# An antibody Fv against a YCII-related domain, mutation by mutation

Our target is a YCII-related domain-containing protein, or possibly one domain of it: MFIVTVTYTAPLEDVEPLRPAHGDWLKQQIARRTLLVAGRQKALTGGVYLAPQMPVEDLGRLLATDPYVVGGVADHTVTEFTPHLVVPGLEALTVYE

Our starting design is an antibody Fv with these heavy and light variable domains: VH: EVQLVQSGAEVKKPGASVKVSCKASGYTFTDHNIHWVRQAPGQGLEWIGGIIFSLDYAVYRRKFQGRVTMTADTSTSTVYMELSSLRSEDTAVYYCARQIDYFAFDVWGQGTLVTVSS VL: DVQVTQSPSSLSASVGDRVTITCRSSQSTLDKIRQLYFSWYLHKPGKAPQLLIYEAKKRASGVPDRFSGSGSGTDFTLTISSLQPEDFATYYCMQSNYSSGTFGQGTKVEIK

The two are predicted to dock like this:
Amino acid sequence: MFIVTVTYTAPLEDVEPLRPAHGDWLKQQIARRTLLVAGRQKALTGGVYLAPQMPVEDLGRLLATDPYVVGGVADHTVTEFTPHLVVPGLEALTVYE
Amino acid sequence: EVQLVQSGAEVKKPGASVKVSCKASGYTFTDHNIHWVRQAPGQGLEWIGGIIFSLDYAVYRRKFQGRVTMTADTSTSTVYMELSSLRSEDTAVYYCARQIDYFAFDVWGQGTLVTVSS
Amino acid sequence: DVQVTQSPSSLSASVGDRVTITCRSSQSTLDKIRQLYFSWYLHKPGKAPQLLIYEAKKRASGVPDRFSGSGSGTDFTLTISSLQPEDFATYYCMQSNYSSGTFGQGTKVEIK
Repeated sequence: MFIVTVTYTAPLEDVEPLRPAHGDWLKQQIARRTLLVAGRQKALTGGVYLAPQMPVEDLGRLLATDPYVVGGVADHTVTEFTPHLVVPGLEALTVYE
Repeated sequence: EVQLVQSGAEVKKPGASVKVSCKASGYTFTDHNIHWVRQAPGQGLEWIGGIIFSLDYAVYRRKFQGRVTMTADTSTSTVYMELSSLRSEDTAVYYCARQIDYFAFDVWGQGTLVTVSS
Repeated sequence: DVQVTQSPSSLSASVGDRVTITCRSSQSTLDKIRQLYFSWYLHKPGKAPQLLIYEAKKRASGVPDRFSGSGSGTDFTLTISSLQPEDFATYYCMQSNYSSGTFGQGTKVEIK
């Protein structure tokens, strides 16, 4: 799985014009299950996404369509991890070897 | 065959503007973003900016903001770059380039020499 | 903006030599996606630049097997395993992000 940390690289007044397109993009990814969770950081410094397991190049192509990064007002950083422990009902997140 | 064909060489005086065209063919025009890159004499390549078709939006390198405008005409599959308030250091060959995944440029126009002299 | 330092600025070589060109990014990010935002170009006087390597390691269409890209993190390398007469040119790396790109200063490969 992947944690995507989103950090604004521009003032909030430059981010706001892109927010409607970004919101629509997030709704698409949630509906397609290419993102599982998306949220805003409380300090208004960016956001966080949780992505399911996929080829890293496919995640990269997906993230390259995010209006915030395409519009030059945010950056992404990505941490890959293996979910070893999950709550009951989320067992599909675990990966067998 | 994918091609980008640019308008011809231009000679301008300082303070003038120049508009360079780049006509795309051989692919679906809006499937790939188009960027502009220049090379001044004796210098390296410098990215200027690009058109993002999915957002109907242009992104410019900060040093060109306020002097550059990039537009497209989808009916003619043509992009334009207009650079204003020209200075002698803007003398360069200007290229348009087609973007692929991860911000690489796979097809380039032939280049347009813009000379700024008094 | 990201700074990219390309080295060497020039080199002299003979046909058949192995040539290595290195680019170093000022950013120290090591995530696997950001590493894909790295490409190499060949540029000859009077010609348009030509894409050689994209996604750090993939050869562009029509690029001979003697060209290879490698590296990760902040350090990326273009290798020409056996230099040919047509390979005397200036080479540029580009490190980009989602919305902008920065070229290295260039490496001129000259005949010895």

Binder residues carry the label HC for the heavy chain or LC for the light chain, and unlabelled residues belong to the target. Numbering runs sequentially along each chain, with no antibody scheme. All the structures and binding effects here are computed predictions, and none is a laboratory measurement.

Let's begin with the site. Much of it is helical, running from V56 through R61 and A64 to P67, V70 and G71, with a strand bearing H76 and V78 alongside. In the starting design, CDR-H2 covers the V70 end and CDR-H3 meets R61. CDR-L1 reaches across V56 and the strand, while LC Y98 of CDR-L3 lies in the middle. At each step we compare a variant with the working design, meaning the best one so far.

## Around the target's A64 and P67

Step 1 is LC Y37F, which removes a hydroxyl group in CDR-L1. The tyrosine only grazes G60 and A64. Predicted affinity rises, and the mutation enters the working design. The phenylalanine has no consistent target contact at this stage, so the contacts do not explain the gain. Possibly a plain ring is easier to accommodate near these small residues than one whose hydroxyl needs a partner.

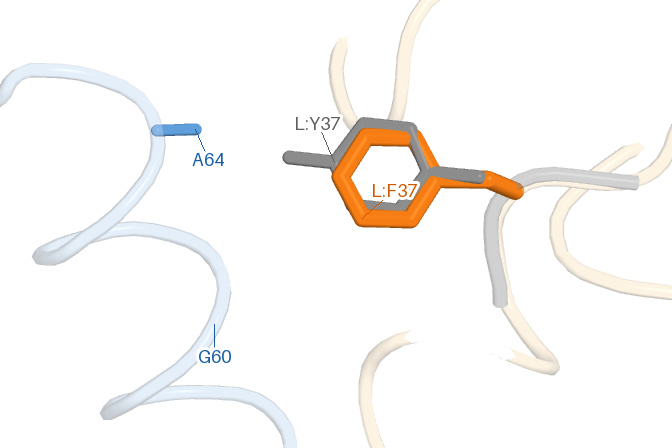
LC Y37F beside target G60 and A64, with the old side chain in gray, the new one in orange and target residues in blue. Each close-up shows one of several predicted models, with close polar atoms joined by dashes; some don't hold up in repeat predictions, and the text doesn't count them.

Step 2 pairs HC L55W with LC R34T. The leucine, in CDR-H2, rests on P67 and V70. The arginine, in CDR-L1, forms a salt bridge with D75 and a hydrogen bond to the backbone of H76. This variant is a far poorer predicted binder. It cannot be placed reliably on the target, so we have no new contacts to read. Tryptophan may crowd its site, and threonine is probably too short to replace arginine, but we cannot separate the two effects.

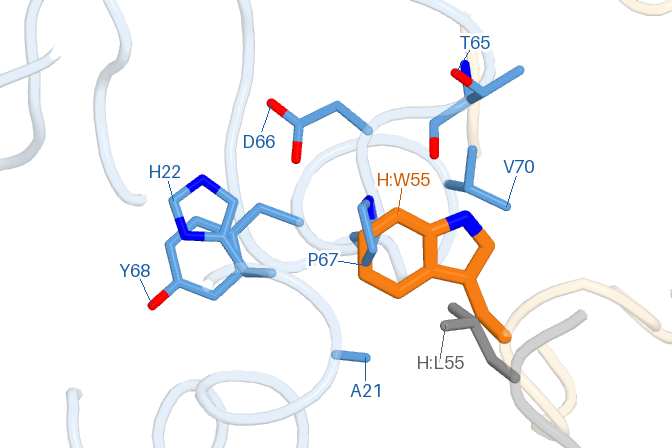
HC L55W, overlaid on the working design's pose, near target A21, H22, P67 and V70.

Step 3 takes HC L55W again, now with LC R34S. The same contacts are at stake: leucine against P67 and V70, arginine against D75 and H76. Predicted affinity falls steeply, and the binding geometry is again uncertain. Serine, like threonine, lacks arginine's reach and charge. Since both variants also carry the tryptophan, either position could be responsible.

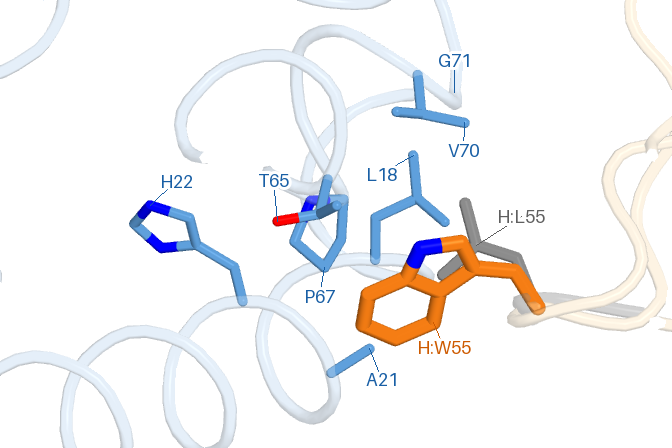
HC L55W, overlaid on the working design's pose, with target L18, A21, P67 and V70.

In step 4, HC L55F comes with HC D101F. The leucine is our contact with P67 and V70, and the aspartate, in CDR-H3, lies against R61 and forms a salt bridge with it. The pair is predicted to be severely damaging, and no dependable complex emerges. Extra bulk at HC position 55 would fit all three results there, although each variant has a second mutation that could account for the loss.

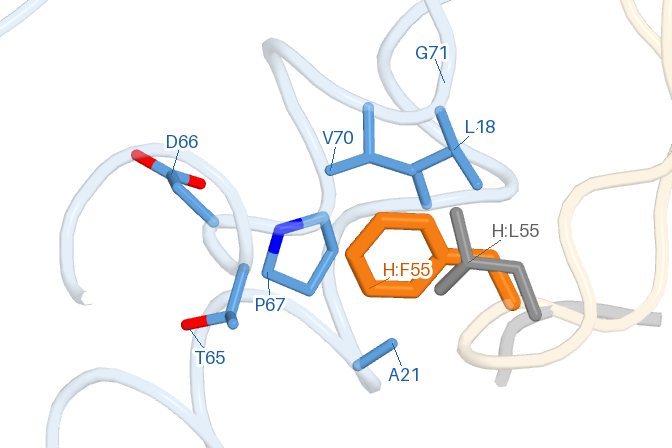
HC L55F, superimposed on the working design's pose, near target L18, P67, V70 and G71.

## CDR-L3 at the target's V70

Step 5 makes a single mutation, LC S99M. This small CDR-L3 serine sits against V70. The modelled interface deteriorates sharply, leaving no trustworthy placement for the methionine. A nonpolar side chain might seem a natural partner for valine, but it also needs room, and this position may have little to spare.

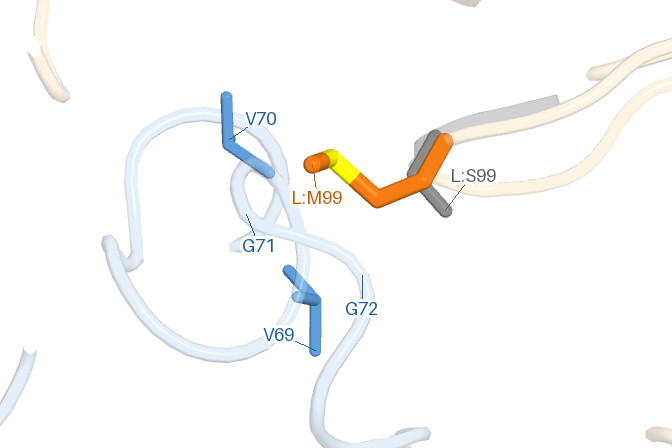
LC S99M, overlaid on the working design's pose, beside target V69, V70, G71 and G72.

Step 6, LC S99E, gives that same neighbour of V70 a negative charge. This is expected to hurt badly, and we keep the serine. Again the complex is too uncertain to yield contacts. Burying a charge could be costly, but methionine fares badly without one, so the simpler inference is that both side chains are too long.

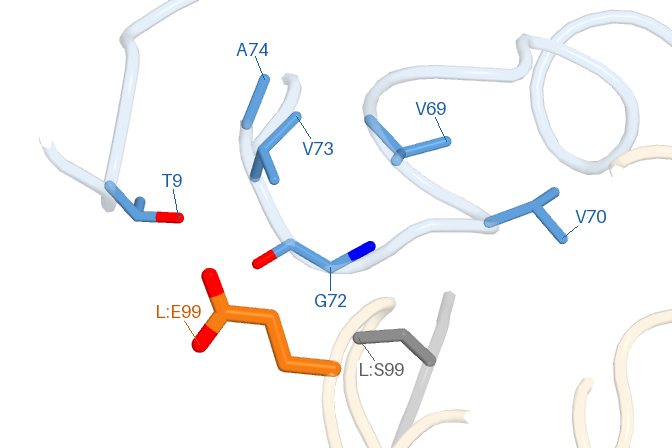
LC S99E, overlaid on the working design's pose, among target T9, V69, V70, G72 and V73.

## The target's R61 and the nearby strand

Step 7 is HC D101F on its own, replacing the aspartate that pairs with R61. The result is a poorer predicted binder, though the drop is smaller than when HC L55F accompanies it. The phenylalanine lies against R61 and A64, and the salt bridge is gone. Elsewhere, LC E55 no longer sits close to the like-charged E57. Apparently neither that relief nor the new packing repays the lost charge pairing in this setting.

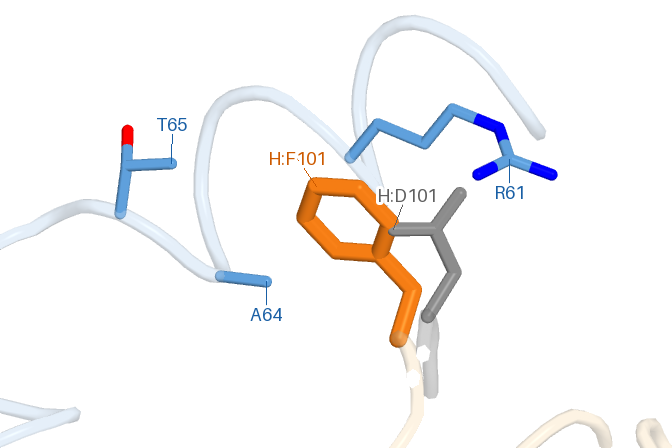
HC D101F with target R61, A64 and T65.

Step 8 combines HC D101Y with LC I33L. The aspartate is R61's partner, while the CDR-L1 isoleucine nestles among V56, L59, G60 and V78. Predicted affinity falls a long way, with no reliable arrangement of the partners. Tyrosine presumably gives up the salt bridge as phenylalanine does. Leucine's different branching may also fit the nonpolar patch less well, but it is not tested alone.

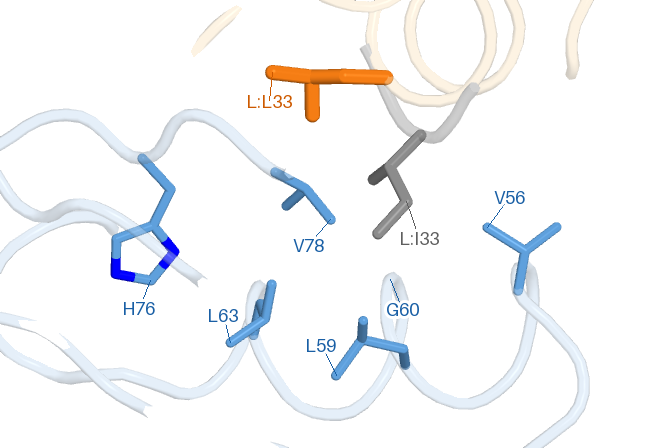
LC I33L, superimposed on the working design's pose, among target V56, L59, G60 and V78.

For step 9 we have LC R34F and LC Y98T. The arginine engages D75 and the H76 backbone, and the tyrosine spreads across L63, A64, V69 and H76. Together these mutations are predicted to be highly damaging. No credible binding mode remains to inspect, but threonine could hardly cover the same surface as a ring, and phenylalanine cannot make arginine's polar bonds. Either loss might suffice.

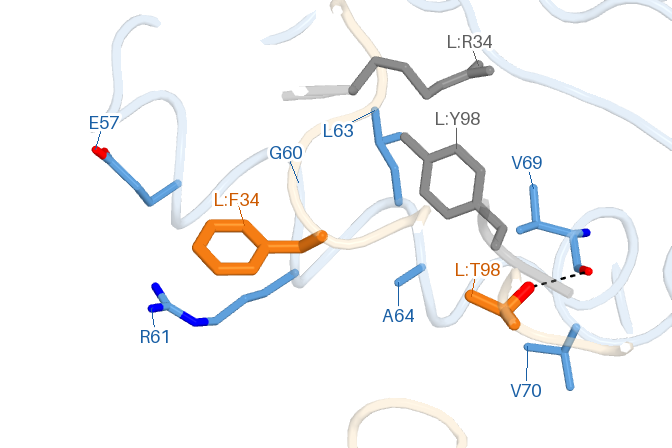
LC Y98T and LC R34F, with target residues including L63, A64, V69 and V70.

Step 10 joins HC D101F to LC L30S. The aspartate pairs with R61, whereas this CDR-L1 leucine has no persistent contact with the target. We get a much poorer predicted binder, whose position on the target is unresolved. Because HC D101F alone costs less, the serine seems to add to the harm. Perhaps the leucine helps shape its loop, a role that target contacts would not reveal.

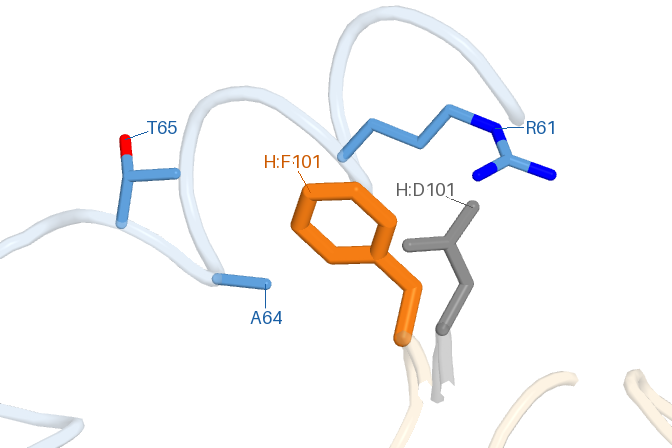
HC D101F beside target R61, A64 and T65.

## The nonpolar patches at the target's V70 and V56

Step 11 enlarges two CDR-H2 residues through HC I52F and HC Y57W. The isoleucine touches V70, and the tyrosine lies against L18 and G71. The modelled interface deteriorates greatly, and we cannot say where the new rings settle. A plausible reading is that this loop already fits closely and cannot absorb so much added volume.

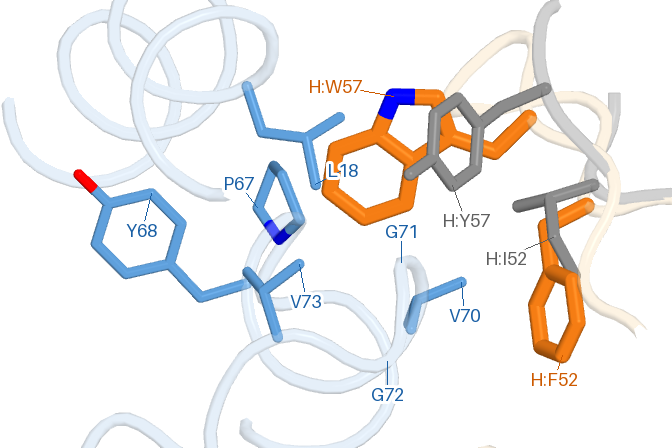
HC Y57W and HC I52F, overlaid on the working design's pose, near target L18, P67, V70 and G71.

Step 12 moves to CDR-L1, with LC I33F and LC L36H. The isoleucine contacts V56, L59, G60 and V78, and the leucine leans on E57. These mutations are expected to hurt severely, so the working design still carries only LC Y37F. With no convincing complex to examine, we can only suggest that a rigid ring fits one or both positions less well than a branched aliphatic side chain.

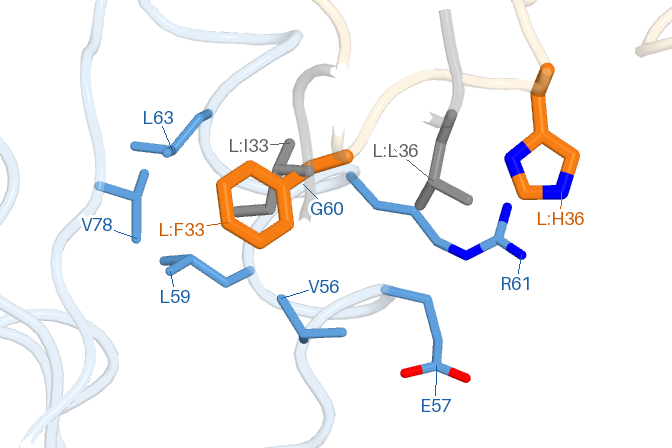
LC I33F and LC L36H with target V56, E57, L59, G60 and V78.

## The CDR3 loops and their neighbours

Step 13 brings HC Y102P together with LC S100R. The CDR-H3 tyrosine hydrogen-bonds to the backbone of E57 and R61 and rests against G60 and R61. The CDR-L3 serine has no regular target contact. The combination is predicted to be advantageous, and both mutations join the working design.

The new arginine hydrogen-bonds to the backbone of G72, while the proline only brushes R61 and A64. Other contacts shift too. LC L30 now meets V56 and V78, and LC L36 gains G60. Meanwhile LC D31 leaves V78, and HC D101 loses both its packing and its salt bridge with R61. That bridge is evidently dispensable in this arrangement. The Fv may be settling more heavily on its light chain, though we cannot credit either mutation separately.

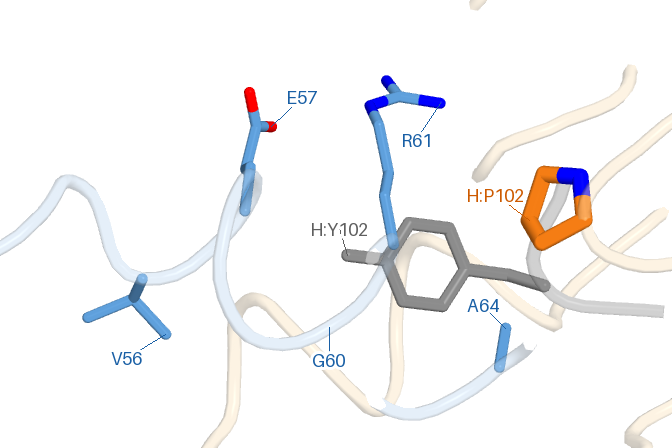
HC Y102P with target V56, E57, G60, R61 and A64.

Step 14 is LC L30F with LC L36T. The first leucine now touches V56 and V78, and the second lies along E57, G60 and R61. Predicted affinity falls sharply, with no well-defined complex, and both leucines stay. Phenylalanine may be too bulky for its patch, or threonine too short and polar to cover the helix.

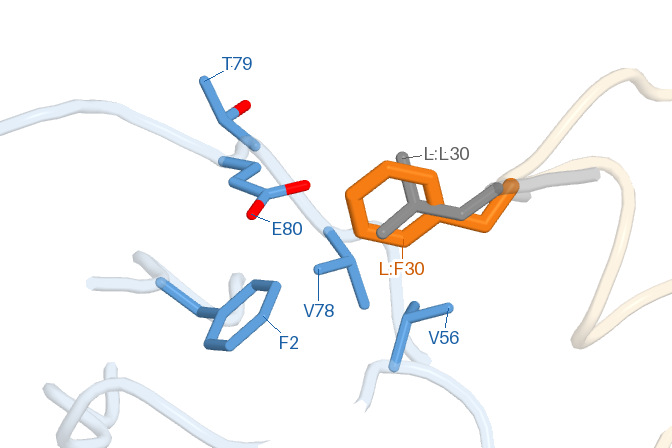
LC L30F near target F2, V56, V78 and E80.

Step 15 combines HC Y57K with LC T29M. The CDR-H2 tyrosine contacts L18 and G71, while the CDR-L1 threonine makes no lasting contact. The modelled interface improves, and we carry both mutations forward. Lysine keeps the contact with L18 and adds a hydrogen bond to the G71 backbone, whereas methionine only skims H76. Lysine's nonpolar stem and hydrogen-bonding tip offer a likely explanation, but a contribution from the methionine cannot be excluded.

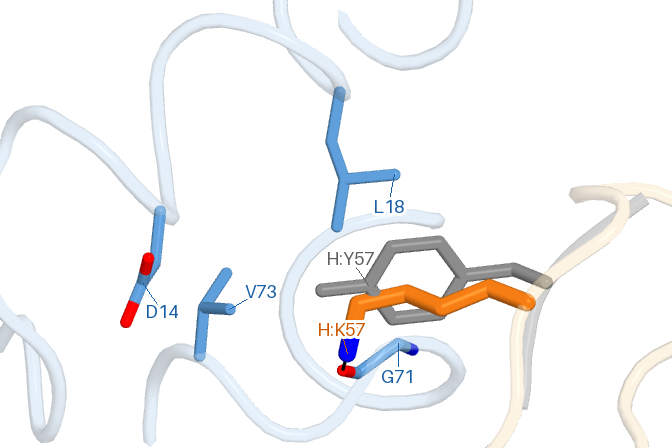
HC Y57K with target D14, L18, G71 and V73.

## The interface as a whole

The best design of the series carries HC Y57K and Y102P along with LC T29M, Y37F and S100R. It is a far better predicted binder than the start, although confidence in its modelled interface is only moderate.

Here is its sequence: VH: EVQLVQSGAEVKKPGASVKVSCKASGYTFTDHNIHWVRQAPGQGLEWIGGIIFSLDKAVYRRKFQGRVTMTADTSTSTVYMELSSLRSEDTAVYYCARQIDPFAFDVWGQGTLVTVSS VL: DVQVTQSPSSLSASVGDRVTITCRSSQSMLDKIRQLFFSWYLHKPGKAPQLLIYEAKKRASGVPDRFSGSGSGTDFTLTISSLQPEDFATYYCMQSNYSRGTFGQGTKVEIK

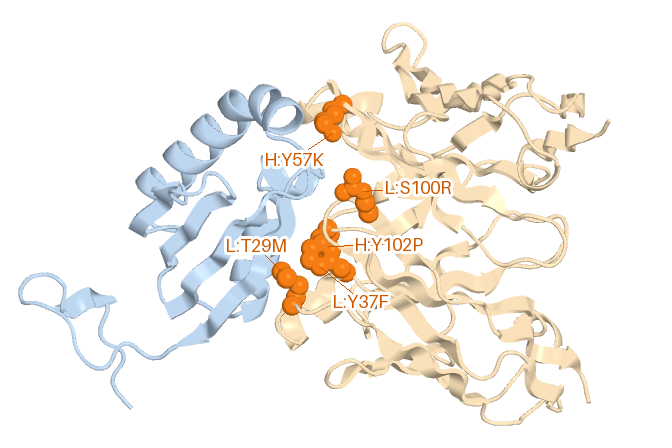
The whole final complex, with the target in pale blue, the binder in pale orange and side chains that differ from the start as orange spheres.

So what does this target want from a binder? The predictions favor closely fitted nonpolar contacts. Aliphatic side chains at LC L30, LC I33 and LC L36 cover the region around V56, G60 and V78. The ring of LC Y98 spans L63, A64, V69 and H76, with LC F37 now also against A64. At the other end, HC I52 and HC L55 hold V70, and HC V59 meets G71.

They also favor hydrogen bonds to the target's backbone: from a small LC S99 to V69, and from the long, basic HC K57 and LC R100 to G71 and G72 respectively. R61 ends up with an acidic partner in LC E55, although like charges remain close, with LC E55 near E57 and LC K58 near R61.

The clearest things to avoid, on the evidence of single mutations, are a long side chain at LC position 99 and phenylalanine at HC position 101 while the aspartate there pairs with R61. Paired mutations argue more tentatively against enlarging the nonpolar contacts of CDR-H2 and CDR-L1, shrinking LC Y98 or replacing LC R34. Overall, the predictions favor keeping the nonpolar contacts at their present size and reaching for exposed backbone at the edge of the site.